Interviewer: The starting design is a 68-residue minibinder: SSEEEIEKLLEKIYELFKESDNWIDIFHILKEIIKIIKAAGSEKAFERLRRQLKKLIREEEERRRRRQ

Its target is a metal-sensitive transcriptional repressor from Bacillota: MEEKYTKDTLPEKSSVCCGTEKQCGHKTKERSDKEYKDLVHRLNRIEGQVRGLKRMLESDAYCTDILVQVSAVNAALNSFNKVLLANHIRTCVAEDIRAGKDETIDELVATLQKLMK

Co-folded model of the target and the binder:
Amino acid sequence: MEEKYTKDTLPEKSSVCCGTEKQCGHKTKERSDKEYKDLVHRLNRIEGQVRGLKRMLESDAYCTDILVQVSAVNAALNSFNKVLLANHIRTCVAEDIRAGKDETIDELVATLQKLMK
Amino acid sequence: SSEEEIEKLLEKIYELFKESDNWIDIFHILKEIIKIIKAAGSEKAFERLRRQLKKLIREEEERRRRRQ
Repeated sequence: MEEKYTKDTLPEKSSVCCGTEKQCGHKTKERSDKEYKDLVHRLNRIEGQVRGLKRMLESDAYCTDILVQVSAVNAALNSFNKVLLANHIRTCVAEDIRAGKDETIDELVATLQKLMK
Repeated sequence: SSEEEIEKLLEKIYELFKESDNWIDIFHILKEIIKIIKAAGSEKAFERLRRQLKKLIREEEERRRRRQ
């Protein structure tokens, strides 16, 4: 039996269903390769920026130089959040709204409220 | 209209959160959601968004009152 790629054996656990795994207490999302690679690239750059902050501290960099770099890291994190949310809205939220699952709006607004604090 | 009411709520949210570091990004997200709801033609989704934005405004106003 070599049918491991058939429609009968494909995993049901796909983020195509965006939030359908509520009964497990954890939602997952499948991302396109392009989206995944962009998000990872952004996180890799942010990781490098944070490692750079550590090196500045180790080399006794002046406080204001460190704070400027911290500001850059914050901007990069905000940009990552924007992309992540935009992709979520265009996929999971749009799908839920089209399916009449309007309660997804509640979760989204609560998330935005937390981000604005 | 539902869209018109939401625009008024967005103005109030702007006045409450305009000094947040990420307000511009959040505002774009809210605008994008409105476009998606329009495209879907869902009055139920518009009404739900309106209720959630009102709740957000009320909760922020209450939080500020408690911090005085």

How does the binder sit?

Designer: Structures and binding effects here are all model predictions, so experiments might show otherwise. The binder's second helix lays I26, I29, L30, I33 and I36 along a hydrophobic surface that includes target I89, L108 and L112. Its third helix runs past target D102, I105, D106, V109 and Q113, while F17 in the first helix meets target M116.

Interviewer: What does E59D do?

Designer: Predicted affinity is essentially unchanged, so the start remains the baseline. The shorter aspartate, on the third helix, still hydrogen-bonds to target Q113.

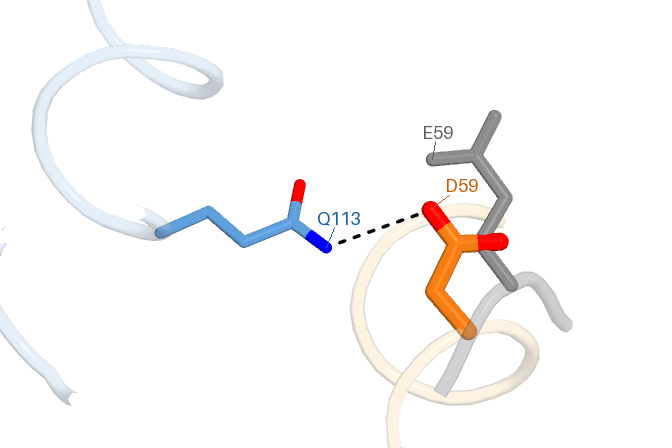
E59D beside target Q113, with the old side chain gray, the new one orange and the target blue. Dashes in these pictures mark polar contacts in a single prediction; a bond that most other predictions lack is treated as absent in the text.

Interviewer: And K44S?

Designer: Predicted affinity holds level, and the mutation is not kept. Lysine rests against target D102, whereas serine hydrogen-bonds to it. Binder W23 loses contact with target M116, with no evident net cost.

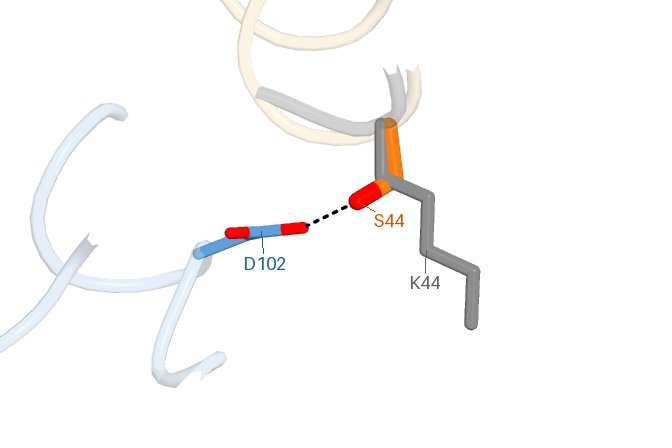
K44S beside target D102.

Interviewer: How does Q52Y fare?

Designer: Predicted affinity decreases sharply. Glutamine, on the third helix, hydrogen-bonds to target D106 and lies against V109. The mutant cannot be placed reliably on the target, so it is only an inference that the ring is too bulky here.

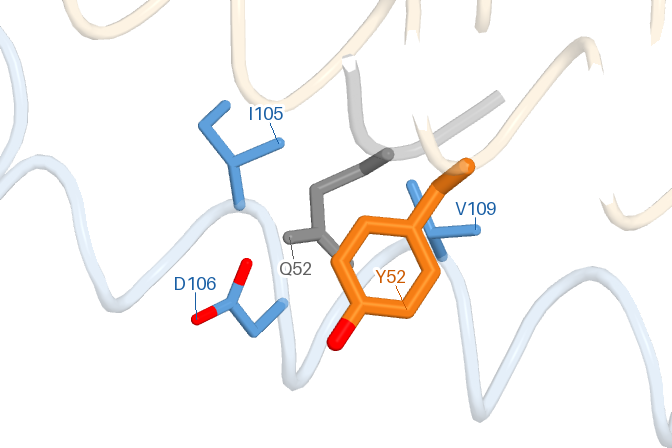
Q52Y with target I105, D106 and V109.

Interviewer: What about F17V with I36Y?

Designer: The pair decreases predicted affinity. The small valine loses phenylalanine's contact with target M116, while tyrosine keeps isoleucine's contacts with target I89 and A94 and adds R90. Less cover for the methionine may be the cost, but either mutation could be responsible.

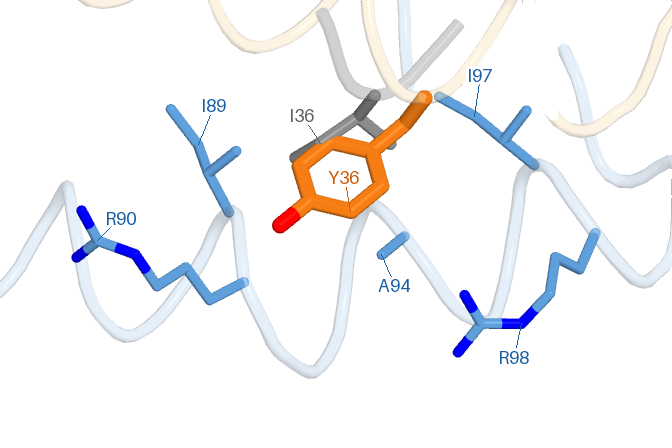
I36Y with target I89, R90, A94, I97 and R98.

Interviewer: And I13F with L56Y?

Designer: There is a large decrease in predicted affinity. Phenylalanine reaches from the first helix to target M116, which I13 does not steadily touch. Tyrosine keeps leucine's contacts with target Q113 and M116 but loses V109. Two new rings around one methionine may crowd it.

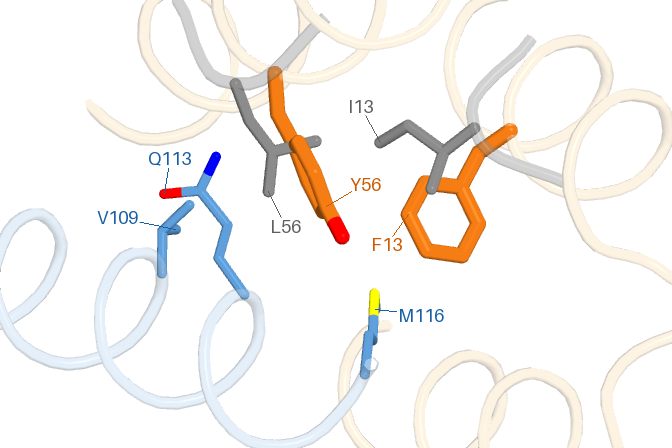
L56Y and I13F with target V109, Q113 and M116.

Interviewer: What happens with L49K and L56I?

Designer: Predicted affinity decreases steeply, and no dependable binding arrangement emerges. In the baseline, L49 sits against target I105, and L56 against V109, Q113 and M116. A charge at a hydrophobic contact is a plausible cause, though L56I may contribute.

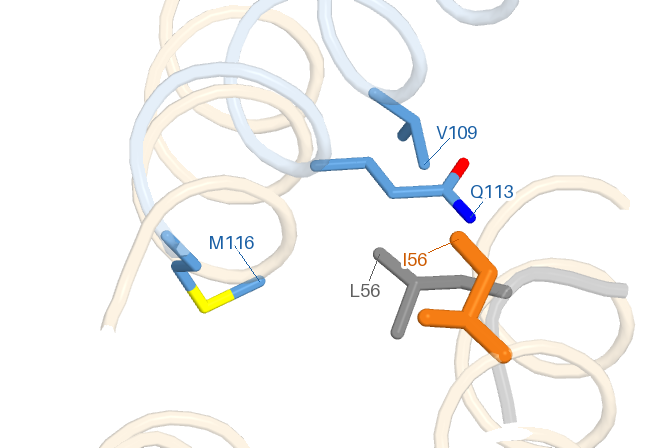
L56I laid onto the earlier design's pose, with target V109, Q113 and M116.

Interviewer: Suppose L56I comes with E59L instead?

Designer: Predicted affinity decreases. Isoleucine, which branches nearer the backbone, loses target M116, and L59 only grazes Q113, with no side-chain hydrogen bond to offer. Binder I37 gains target I105, apparently without making up for those losses.

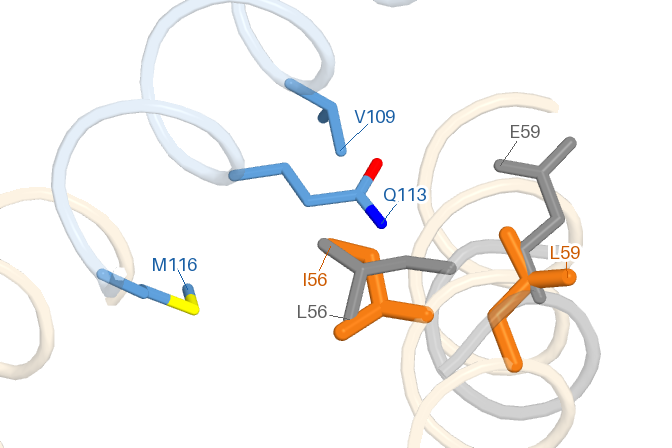
L56I and E59L with target V109, Q113 and M116.

Interviewer: What does K44R change?

Designer: Predicted affinity stays about the same, so lysine remains. Where lysine leans on target D102, arginine forms a salt bridge, and it also hydrogen-bonds to the backbone of G100. Together with K44S, this suggests a position tolerant of different polar side chains.

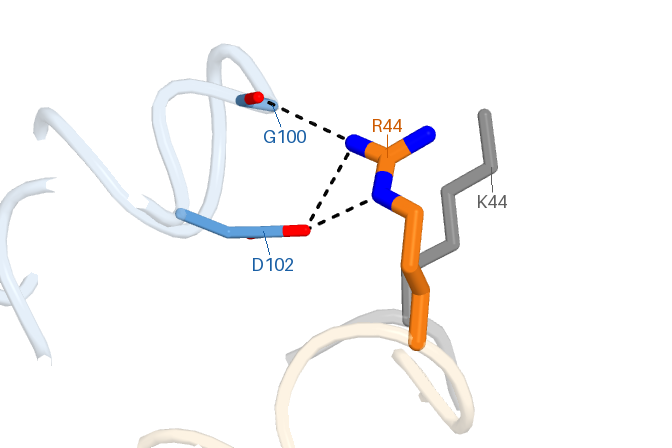
K44R with target G100 and D102.

Interviewer: How about I33Y with L49I?

Designer: This mutant's predicted affinity decreases, leaving the start as the baseline. Tyrosine keeps target I89 and L108 and adds V93 and I105, while position 49 still meets I105. Binder I37 also gains I105, but I29 loses target L112. The ring may disturb how the second helix sits, though its effect cannot be separated from that of L49I.

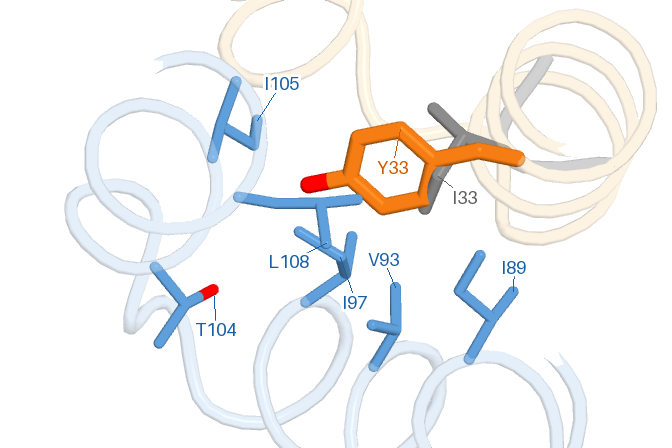
I33Y among target I89, V93, I105 and L108.

Interviewer: And D25N with I29L?

Designer: Predicted affinity increases, and this mutant becomes the baseline. Both mutations lie on the second helix. Asparagine stays against target K82, as aspartate does. Leucine retains target L85, I89 and L112 and adds K82 and A86. Elsewhere, binder N22 gains target N78, while W23 and L56 lose M116. Leucine's shape may suit this surface better, but neither mutation is tested alone.

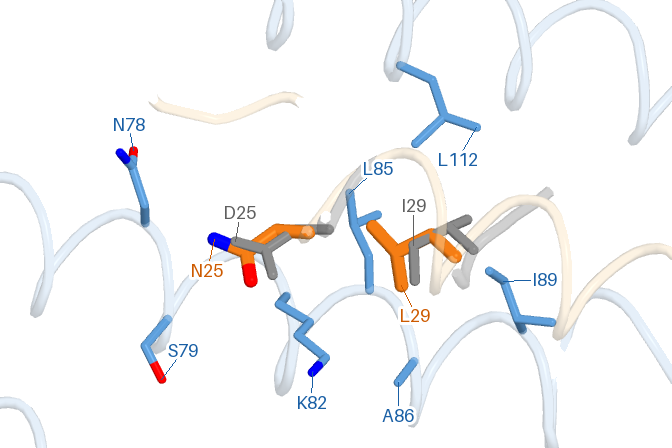
I29L and D25N with target residues including K82, L85, A86, I89 and L112.

Interviewer: From there, what do N22Q and A45K do?

Designer: They decrease predicted affinity greatly. In the baseline, N22 touches target N78 and hydrogen-bonds to the backbone of L115, while A45 just brushes I97, D102 and I105. The mutant has no trustworthy placement. A longer amide might misalign the hydrogen bond, or lysine might not fit where alanine does.

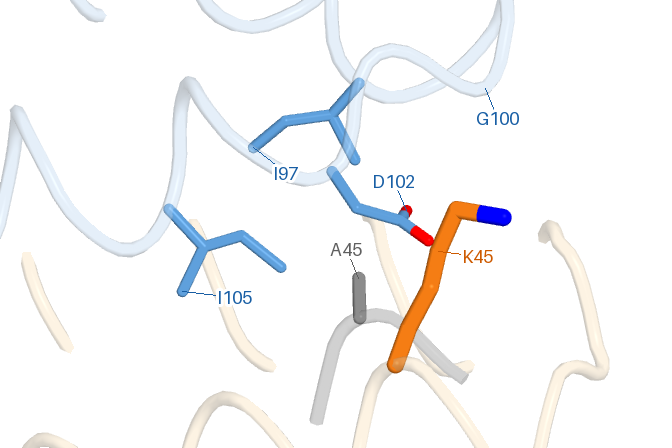
A45K with target I97, G100, D102 and I105.

Interviewer: What about L30Y with L49I?

Designer: Predicted affinity decreases. Position 30 still meets target L112, and position 49 still meets I105. Binder W23 regains target M116, while L56 loses V109. These contacts do not clearly explain the result.

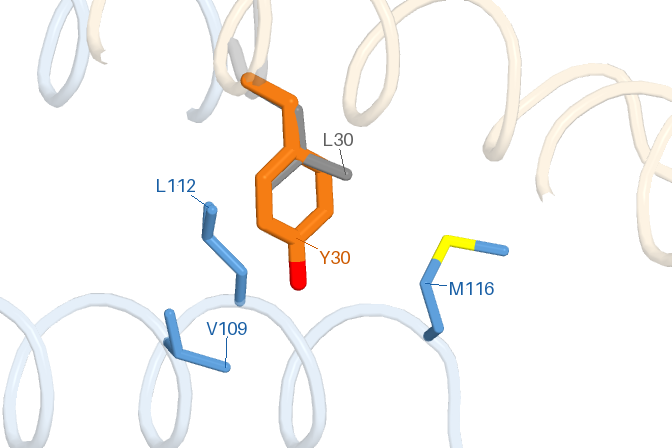
L30Y with target V109, L112 and M116.

Interviewer: How does Q52H compare with the baseline?

Designer: It shows a decrease in predicted affinity. Histidine preserves glutamine's contacts with target D106 and V109, including the hydrogen bond, and binder N22, N25 and S42 gain hydrogen bonds. However, binder I13 loses target M116, L56 loses V109, and E59 loses its bond to Q113. As with tyrosine, a ring here may fit less well than flexible glutamine.

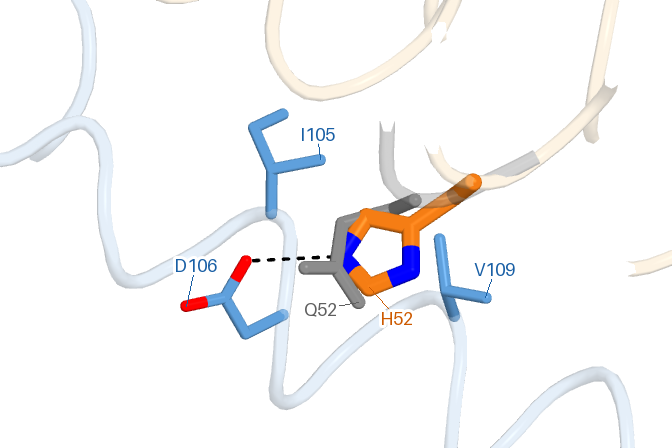
Q52H with target I105, D106 and V109.

Interviewer: And L30K?

Designer: Predicted affinity decreases by a wide margin. Lysine gives up leucine's contact with target L112 and finds no stable replacement. Binder N22 also loses target N78 and L115, and N25 loses K82. A charge facing this hydrophobic patch probably unsettles the start of the second helix.

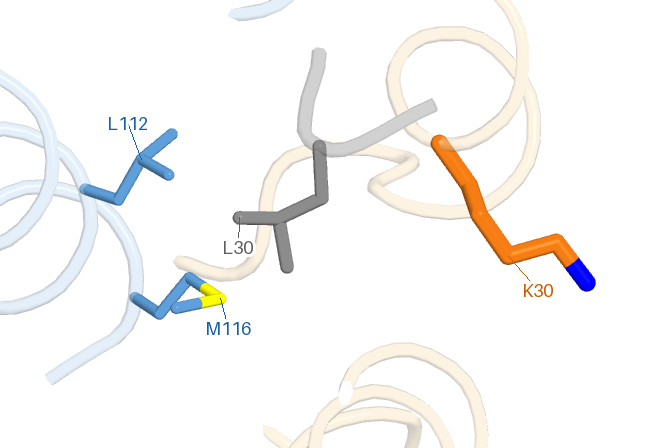
L30K with target L112 and M116.

Interviewer: What does L30F do?

Designer: It increases predicted affinity and joins the baseline. Phenylalanine keeps target L112 and extends to M116. Binder I36 gains target V93, and L56 trades V109 for M116. A larger nonpolar side chain seems to fill this patch better. Tyrosine's hydroxyl may be less welcome here, although that mutant also carries L49I.

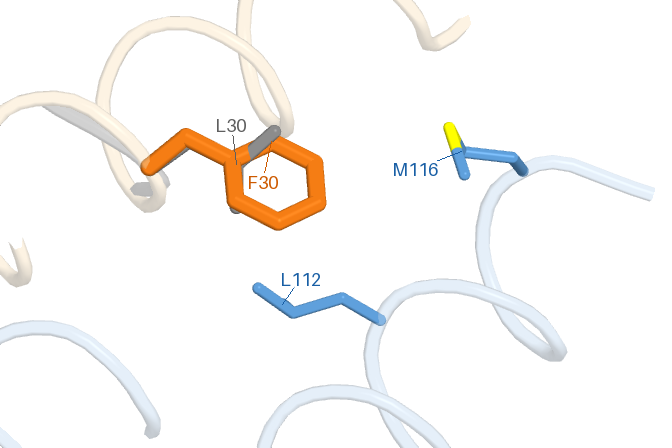
L30F with target L112 and M116.

Interviewer: And H28E with A45F?

Designer: Predicted affinity decreases strongly, so neither is kept. Histidine lies against target K82, which glutamate hardly reaches despite its opposite charge. Alanine touches target I97, and phenylalanine adds G100, K101, D102 and I105. Binder N22 and R48 gain contacts too, but E32 loses target I89 and I36 loses V93. The ring may act as a wedge, though H28E could share the blame.

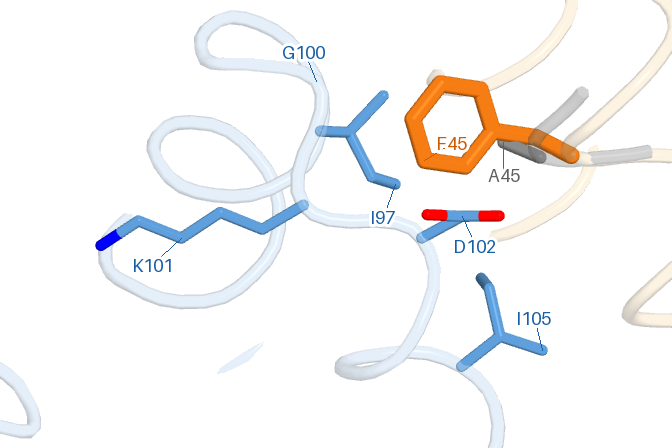
A45F with target I97, G100, K101, D102 and I105.

Interviewer: Which design is best overall?

Designer: The one carrying D25N, I29L and L30F, with a large increase in predicted affinity over the start and a confidently modelled interface: SSEEEIEKLLEKIYELFKESDNWINIFHLFKEIIKIIKAAGSEKAFERLRRQLKKLIREEEERRRRRQ

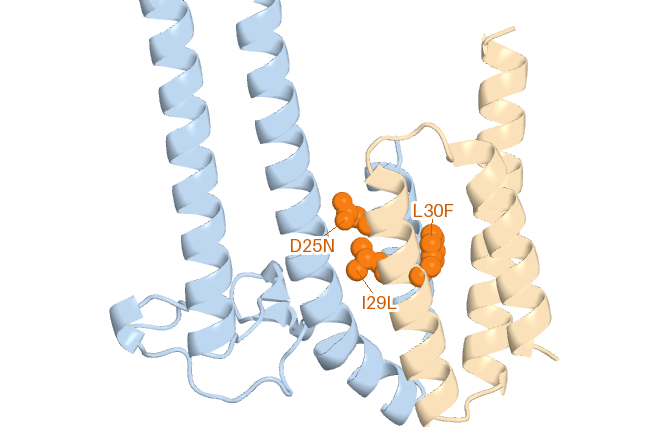
The final complex, with the target pale blue, the binder pale orange and the side chains changed by D25N, I29L and L30F as orange spheres.

Interviewer: What does this target want from a binder?

Designer: The predictions favor a nonpolar face on the second helix, with I26, L29, F30, I33 and I36 covering the target around L85, I89, L108, L112 and M116. Phenylalanine at 30 is the one gain isolated to a single mutation, while leucine at 29 is favored together with asparagine at 25. On the third helix, they favor keeping leucines at 49 and 56 and a small residue at 45, though that evidence comes from paired mutations.

Polar contacts border this core: binder N22 with the backbone of target L115, E32 with R90, and R48 and Q52 with D106. Binder positions 44 and 59 tolerate the polar swaps tried. The predictions argue against lysine at 30, rings at 52 and, less certainly, lysine at 49 or extra bulk at 33, 45 and 56. They favor side chains that fit while preserving the surrounding interface, since added contacts alone often bring no predicted gain.